Our target was the antitoxin Xre/MbcA/ParS toxin-binding domain-containing protein from Pinirhizobacter: MPRIAASFESISREIERTSALRDAALLAGFEALEQRNVSLAQMVLMVFGDRRRAAQWMSQPQRALDGRTAWQALMDGDEEELWDALEQRQGGAELASRLRVEG

We began with this 74-residue minibinder: LIEELAKAIERTENAIRGSIRKSLAVKKLVKDNPKDTELVKELQEEAAIIRQIIKDNGEILNALKQAYEEAAAQ

In silico complex, binder last:
Amino acid sequence: MPRIAASFESISREIERTSALRDAALLAGFEALEQRNVSLAQMVLMVFGDRRRAAQWMSQPQRALDGRTAWQALMDGDEEELWDALEQRQGGAELASRLRVEG
Amino acid sequence: LIEELAKAIERTENAIRGSIRKSLAVKKLVKDNPKDTELVKELQEEAAIIRQIIKDNGEILNALKQAYEEAAAQ
Repeated sequence: MPRIAASFESISREIERTSALRDAALLAGFEALEQRNVSLAQMVLMVFGDRRRAAQWMSQPQRALDGRTAWQALMDGDEEELWDALEQRQGGAELASRLRVEG
Repeated sequence: LIEELAKAIERTENAIRGSIRKSLAVKKLVKDNPKDTELVKELQEEAAIIRQIIKDNGEILNALKQAYEEAAAQ
């Protein structure tokens, strides 16, 4: 099984194949969110306007979540931080720290 | 009765979307008025109530969808 004989073409095909599998998993994960927490799924969909973008965002590290993905925040039990992050993103360029401003 | 469930589902979906828009409008007012600390406190309390309404309607929507799926399986 020659490792060097693998062409760059073969490497590119494998990367594209695994990328397609990743995209399918992202969409399947978002479908699970729709079934388990429809209100949050609707929130994400309304913020991004598109299921593919919503699914992708759920798995991207977010500065508003201290470098976590939305999935990681949910696993940590921090659903309210996820709601806050989504609201801040819709509200423009200002940082999510608006909720930390005291009276 | 399947048609009644479909109408209830649609109404609940519309209510969720409307409540999300209202929540975002409230948060925009907070962003636009950061120095008015009394107003900010009131708007944050209102936003929390709206968020709970959205979550409650989500539970209702799930129950309606389950009832619809059960009826459609006949």

The site lay on target helices, with Val38, Ser39, Gln42, Met43 and Met46 in one stretch and, in another, Trp83 among the acidic Glu79, Glu80, Asp84 and Glu87. Every structure and binding effect I describe came from computation, not experiment.

Step one was p.Ser23Ile+p.Ile54Val+p.Lys55Tyr. On the binder's first helix, Ser23 had hydrogen-bonded to target Glu87. On its second, Ile54 had touched target Ser39, while Lys55 lay against target Trp83 and salt-bridged Glu79 and Glu80. The variant's predicted grip loosened sharply. No reliable pose emerged, perhaps because those polar contacts were sacrificed.

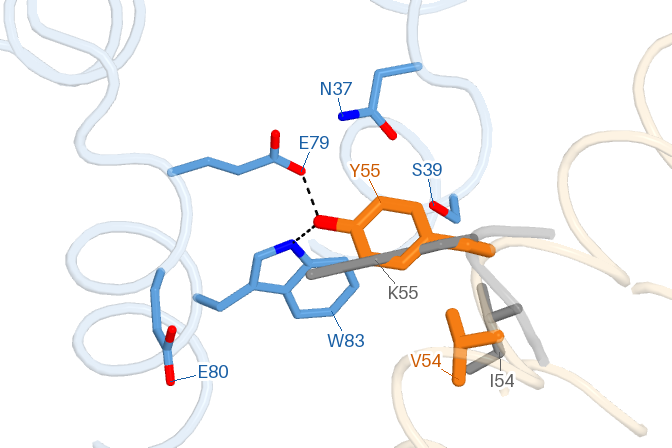
Here are p.Lys55Tyr and p.Ile54Val, old side chains gray and new orange, with target Ser39, Glu79, Glu80 and Trp83 in blue. Each close-up shows one of several predicted models, with close polar atoms joined by dashes; only those that persist from model to model count as bonds in the text.

Step two, again from the start, was p.Arg17Tyr+p.Leu29Ala, both in the first helix. Arg17 had rested on target Met46; Leu29 had no lasting contact. In a word, the prediction was worse. Tyr17 met target Gln42 instead, though either mutation could have been responsible.

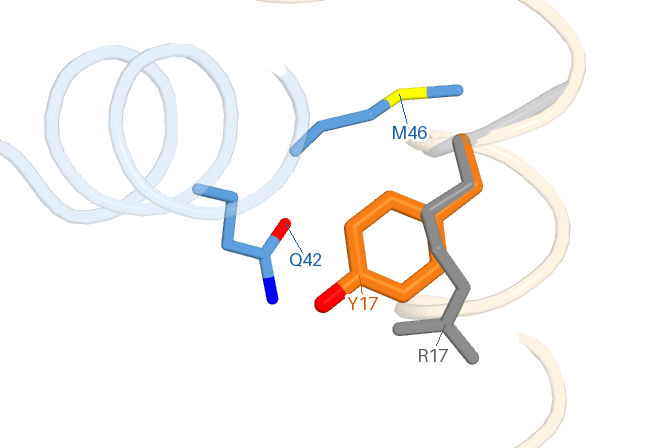
This is p.Arg17Tyr near target Gln42 and Met46, the old binder overlaid on the new pose.

Step three, p.Arg17Val+p.Ile20His, changed that arginine and an isoleucine nestled against target Gln42, Met43 and Met46. This sequence was predicted to bind far more loosely. Its placement was uncertain; polar histidine may have suited the methionines poorly.

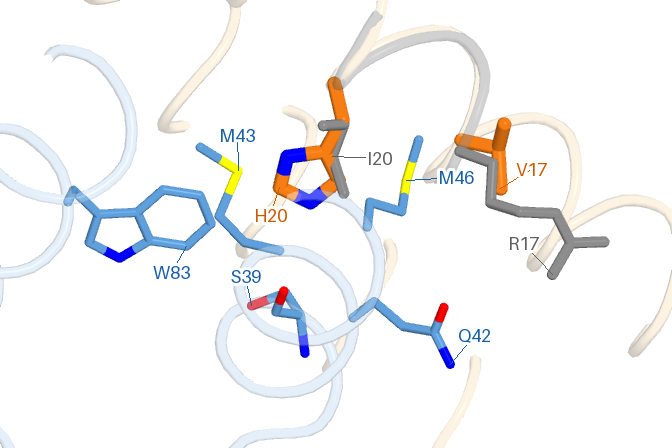
Overlaid on the earlier pose, p.Ile20His and p.Arg17Val appear with target Gln42, Met43 and Met46.

Step four was p.Gly18Ala+p.Lys65Leu. First-helix Gly18 had no steady partner, and second-helix Lys65 had grazed target Val38. The direction of predicted binding was steeply upward, and this became the working design. The pose shifted: Leu65 brushed target Gln42, binder Ile16 moved from target Gln42 to Met46, and binder Ile20 exchanged target Gln42 and Met46 for Glu87 and Gln90. Ala18 made no lasting contact but may have steadied its helix. Neither mutation was tested alone.

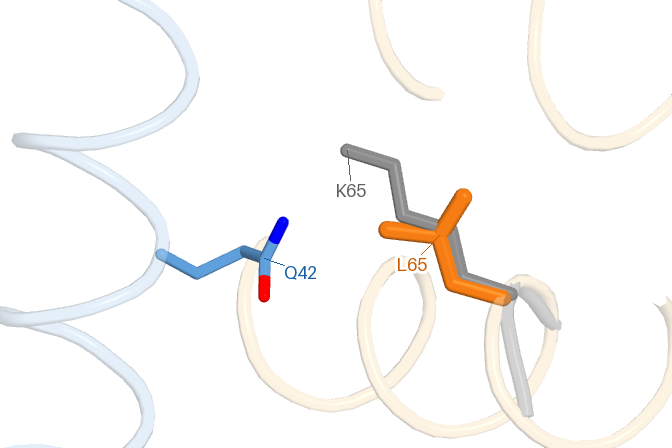
Target Gln42 accompanies p.Lys65Leu, the old binder overlaid on the new pose.

Step five was p.Arg51His+p.Asn62His, in the second helix. Arg51 had salt-bridged target Glu80, Asp84 and Glu87 while leaning on Trp83; Asn62 had touched target Val38. I'd call this a heavy loser for predicted binding. His51 kept target Trp83 and hydrogen-bonded to Glu80, and His62 added a hydrogen bond to target Gln42. Those probably could not replace the salt bridges.

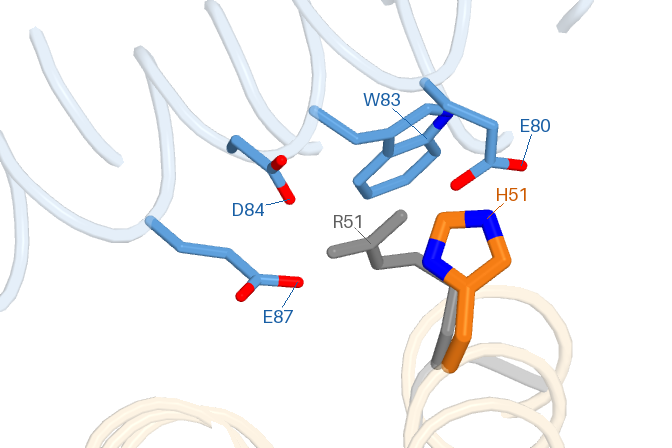
Here is p.Arg51His with target Glu80, Trp83, Asp84 and Glu87.

Step six was p.Ile20Met+p.Arg51Leu+p.Ile54Tyr. Ile20 had contacted target Met43, Glu87 and Gln90, Arg51 the acidic patch, and Ile54 target Trp83. The modelled grip slackened greatly. No dependable pose remained, plausibly because leucine removed the charge or tyrosine crowded the tryptophan.

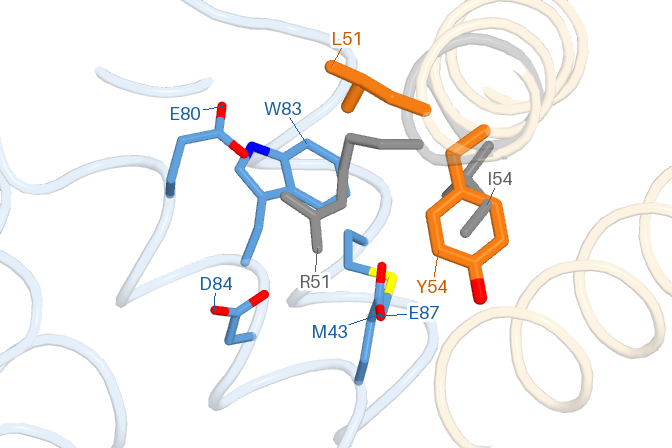
On the earlier pose, p.Arg51Leu and p.Ile54Tyr appear with target Met43, Glu80, Trp83, Asp84 and Glu87.

Step seven was p.Lys55Glu+p.Leu65Val. Lys55 had engaged target Ser39, Trp83 and Glu80; Leu65 had skimmed target Gln42. My word for the computed result would be worse, by a wide margin. The binder found no settled position, and I suspect repulsion between its new glutamate and target Glu80.

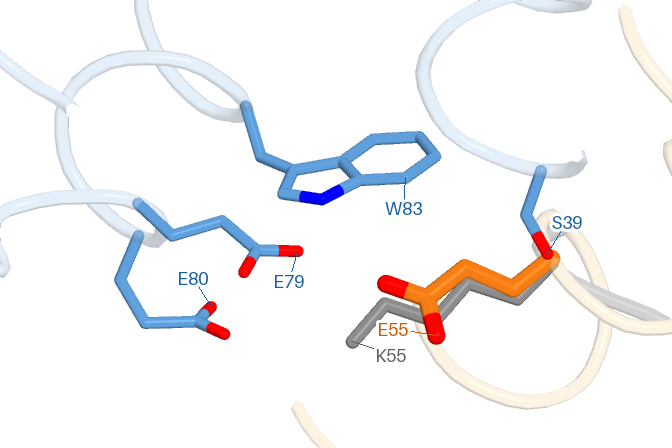
On the earlier pose, p.Lys55Glu appears with target Ser39, Glu79, Glu80 and Trp83.

Step eight, p.Ile20Arg+p.Lys28Leu+p.Leu61Gln, replaced the isoleucine on target Met43, a first-helix lysine without steady contacts, and a second-helix leucine on target Gln42. The sequence bound much more loosely in the model. No clear arrangement emerged; losing two hydrophobic contact residues may have outweighed any attraction between arginine and target Glu87.

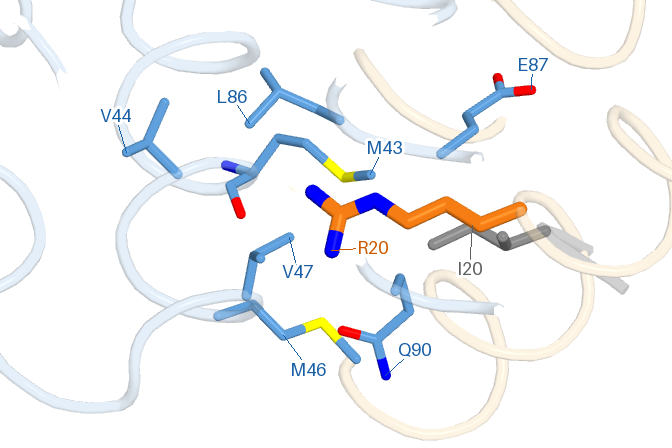
Target Met43, Met46, Glu87 and Gln90 surround p.Ile20Arg, overlaid on the earlier pose.

Step nine was p.Arg17Tyr+p.Leu65Lys+p.Ala72Lys. Arg17 had lain on target Met46 and Leu65 had grazed target Gln42, while Ala72, near the binder's end, had no regular partner. Predicted binding headed sharply downward. There was no trustworthy pose to explain why, although restoring Lys65 may have undone some of step four's gain.

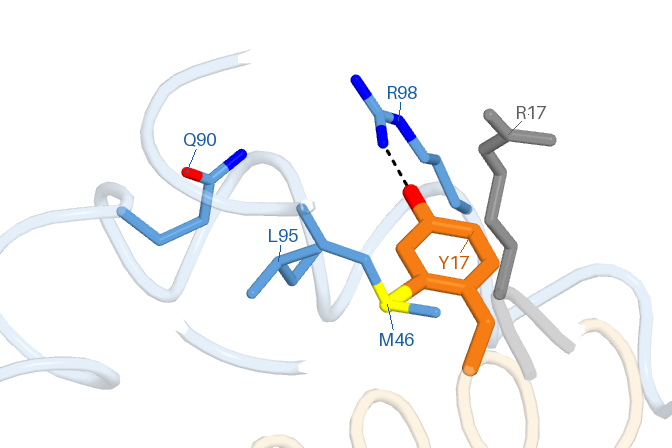
Here is p.Arg17Tyr with target Met46, Gln90, Leu95 and Arg98.

Step ten was p.Glu13Thr+p.Ile20Asp+p.Lys28Trp, all in the first helix. Glu13 had just reached target Met46, Ile20 had sat against target Met43, Glu87 and Gln90, and Lys28 had no stable contact. I'd call it a decisive loser in the prediction. Its position was unresolved; aspartate probably sacrificed packing while bringing negative charge beside target Glu87.

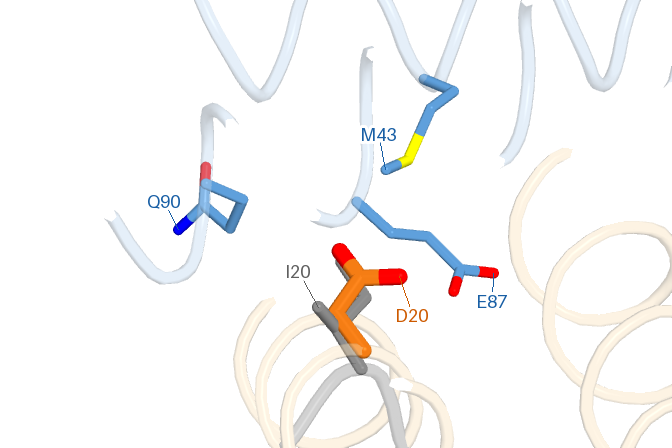
On the earlier pose, p.Ile20Asp appears with target Met43, Glu87 and Gln90.

Step eleven, p.Arg51His+p.Glu59Phe, changed the arginine bridging the target's acids and a second-helix glutamate touching target Val38. The predicted grip loosened severely. Phe59 retained that contact, and His51 again met target Glu80 and Trp83 without salt bridges. Shorter and mostly neutral, histidine seemed a poor substitute.

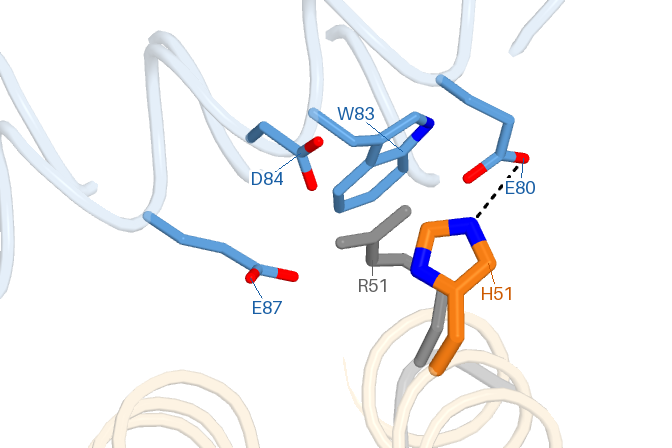
Target Glu80, Trp83, Asp84 and Glu87 are drawn around p.Arg51His.

Step twelve was p.Ile20Val+p.Leu24Phe. Ile20 had pressed against target Met43, Glu87 and Gln90, and Leu24, one turn along, against target Glu87 and Gln88. In short, predicted binding was far worse. No convincing pose appeared. Both replacements were hydrophobic, suggesting that shape mattered too.

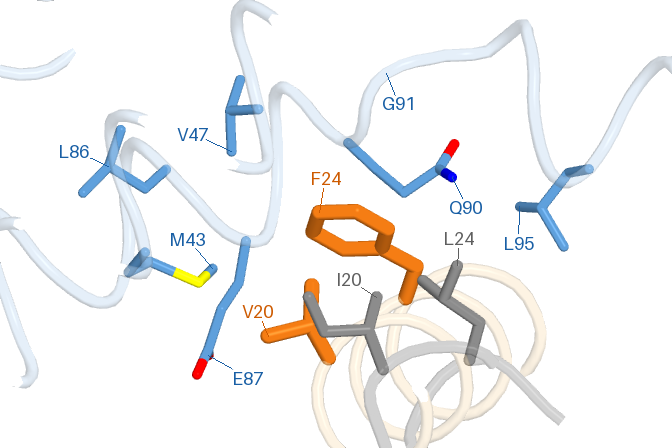
Here are p.Leu24Phe and p.Ile20Val with target Met43, Glu87, Gln90 and Gly91.

Step thirteen, p.Arg51Met+p.Lys55Glu, replaced both binder residues that salt-bridged target Glu80 and rested on Trp83. This sequence was expected to bind far more loosely. It could not be placed reliably, likely because two positive charges facing an acidic surface had given way to a negative one.

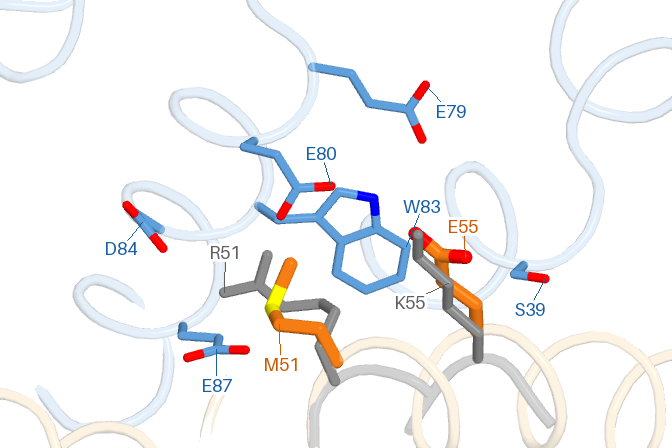
On the earlier pose, p.Lys55Glu and p.Arg51Met appear with target Glu79, Glu80, Trp83, Asp84 and Glu87.

Step fourteen was p.Lys28Arg+p.Arg51Val+p.Gly58Asn. Lys28 had lacked a steady partner, Arg51 had held the target's acids, and second-helix Gly58 had brushed target Gln42. The computed direction for binding was steeply downward. The pose was indeterminate. Valine could not supply salt bridges, and asparagine may have needed more room than glycine.

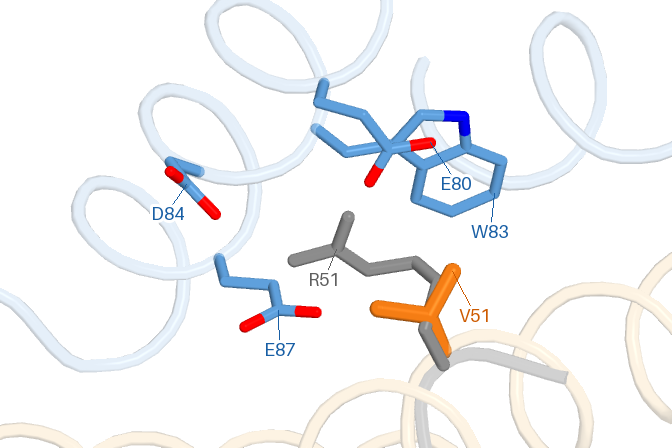
Overlaid on the earlier pose, p.Arg51Val appears with target Glu80, Trp83, Asp84 and Glu87.

Step fifteen was p.Arg17Tyr+p.Glu59Asn+p.Asn62Gly. Arg17 had touched target Met46, and the other two target Val38. I'd call this a winner for predicted binding, and it became the working design. Tyr17 lay against target Met46 and Gln90, Asn59 hydrogen-bonded to target Ser39's backbone, and Gly62 skimmed target Val38 and Gln42. Binder Glu13 and Leu61 settled onto target Met46, while binder Lys55 stopped packing against target Ser39. Perhaps glycine allowed a closer fit. Tyr17 had also appeared in two losing variants, so I would credit only the combination.

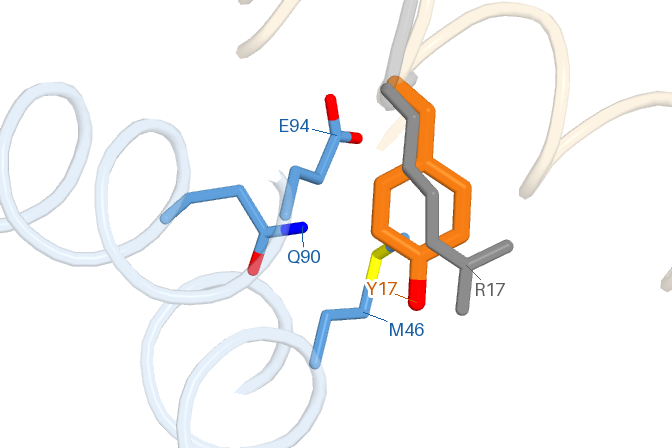
Here is p.Arg17Tyr with target Met46, Gln90 and Glu94.

Step sixteen was p.Glu4Gln+p.Ile16Val+p.Ala71Val. Ile16 had rested on target Met46; the others, near the binder's ends, had no persistent contacts. The predicted grip neither tightened nor loosened appreciably, so the working design stayed. Val16 still reached target Met46, whose backbone gained a hydrogen bond from binder Tyr17. The smaller side chain apparently sufficed.

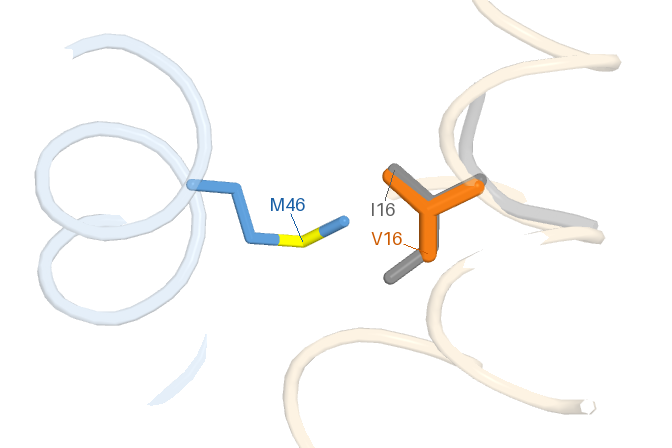
This is p.Ile16Val beside target Met46.

The best design therefore came from step fifteen, carried p.Arg17Tyr+p.Gly18Ala+p.Glu59Asn+p.Asn62Gly+p.Lys65Leu, and was predicted to bind far better than the start, with a confidently modelled interface: LIEELAKAIERTENAIYASIRKSLAVKKLVKDNPKDTELVKELQEEAAIIRQIIKDNGNILGALLQAYEEAAAQ

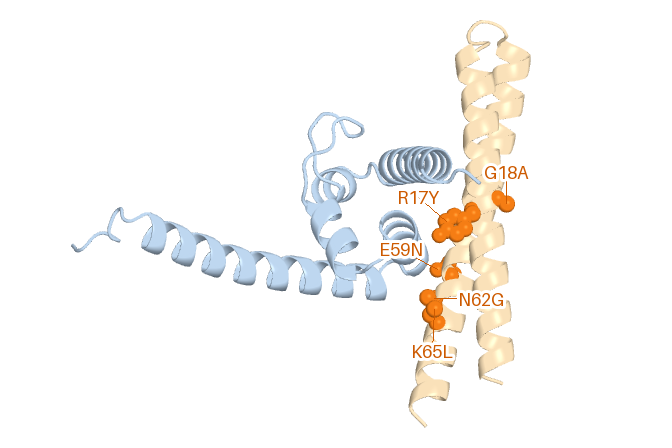
The whole final complex shows the target in pale blue and the binder in pale orange, with side chains changed from the start as orange spheres.

So what did this target want? The predictions favored long, positive side chains facing its acids: binder Arg51 against target Glu80, Asp84 and Glu87, supported by binder Lys55 and Lys27. They favored hydrophobic packing, with binder Ile20 on target Met43, Leu24 along target Glu87 and Gln88, Ile54 on target Trp83, and Ile16, Tyr17 and Leu61 around target Met46. Binder Ser23 and Asn59 supplied hydrogen bonds, and Arg21 paired with target Glu94.

The predictions argued against acids at binder positions 20 and 55. Indeed, every variant replacing Ile20, Arg51 or Lys55 fared far worse, although each carried other mutations too. I would preserve those three, and keep Ala18 with Leu65, and Tyr17 with Asn59 and Gly62, in the combinations the predictions favored.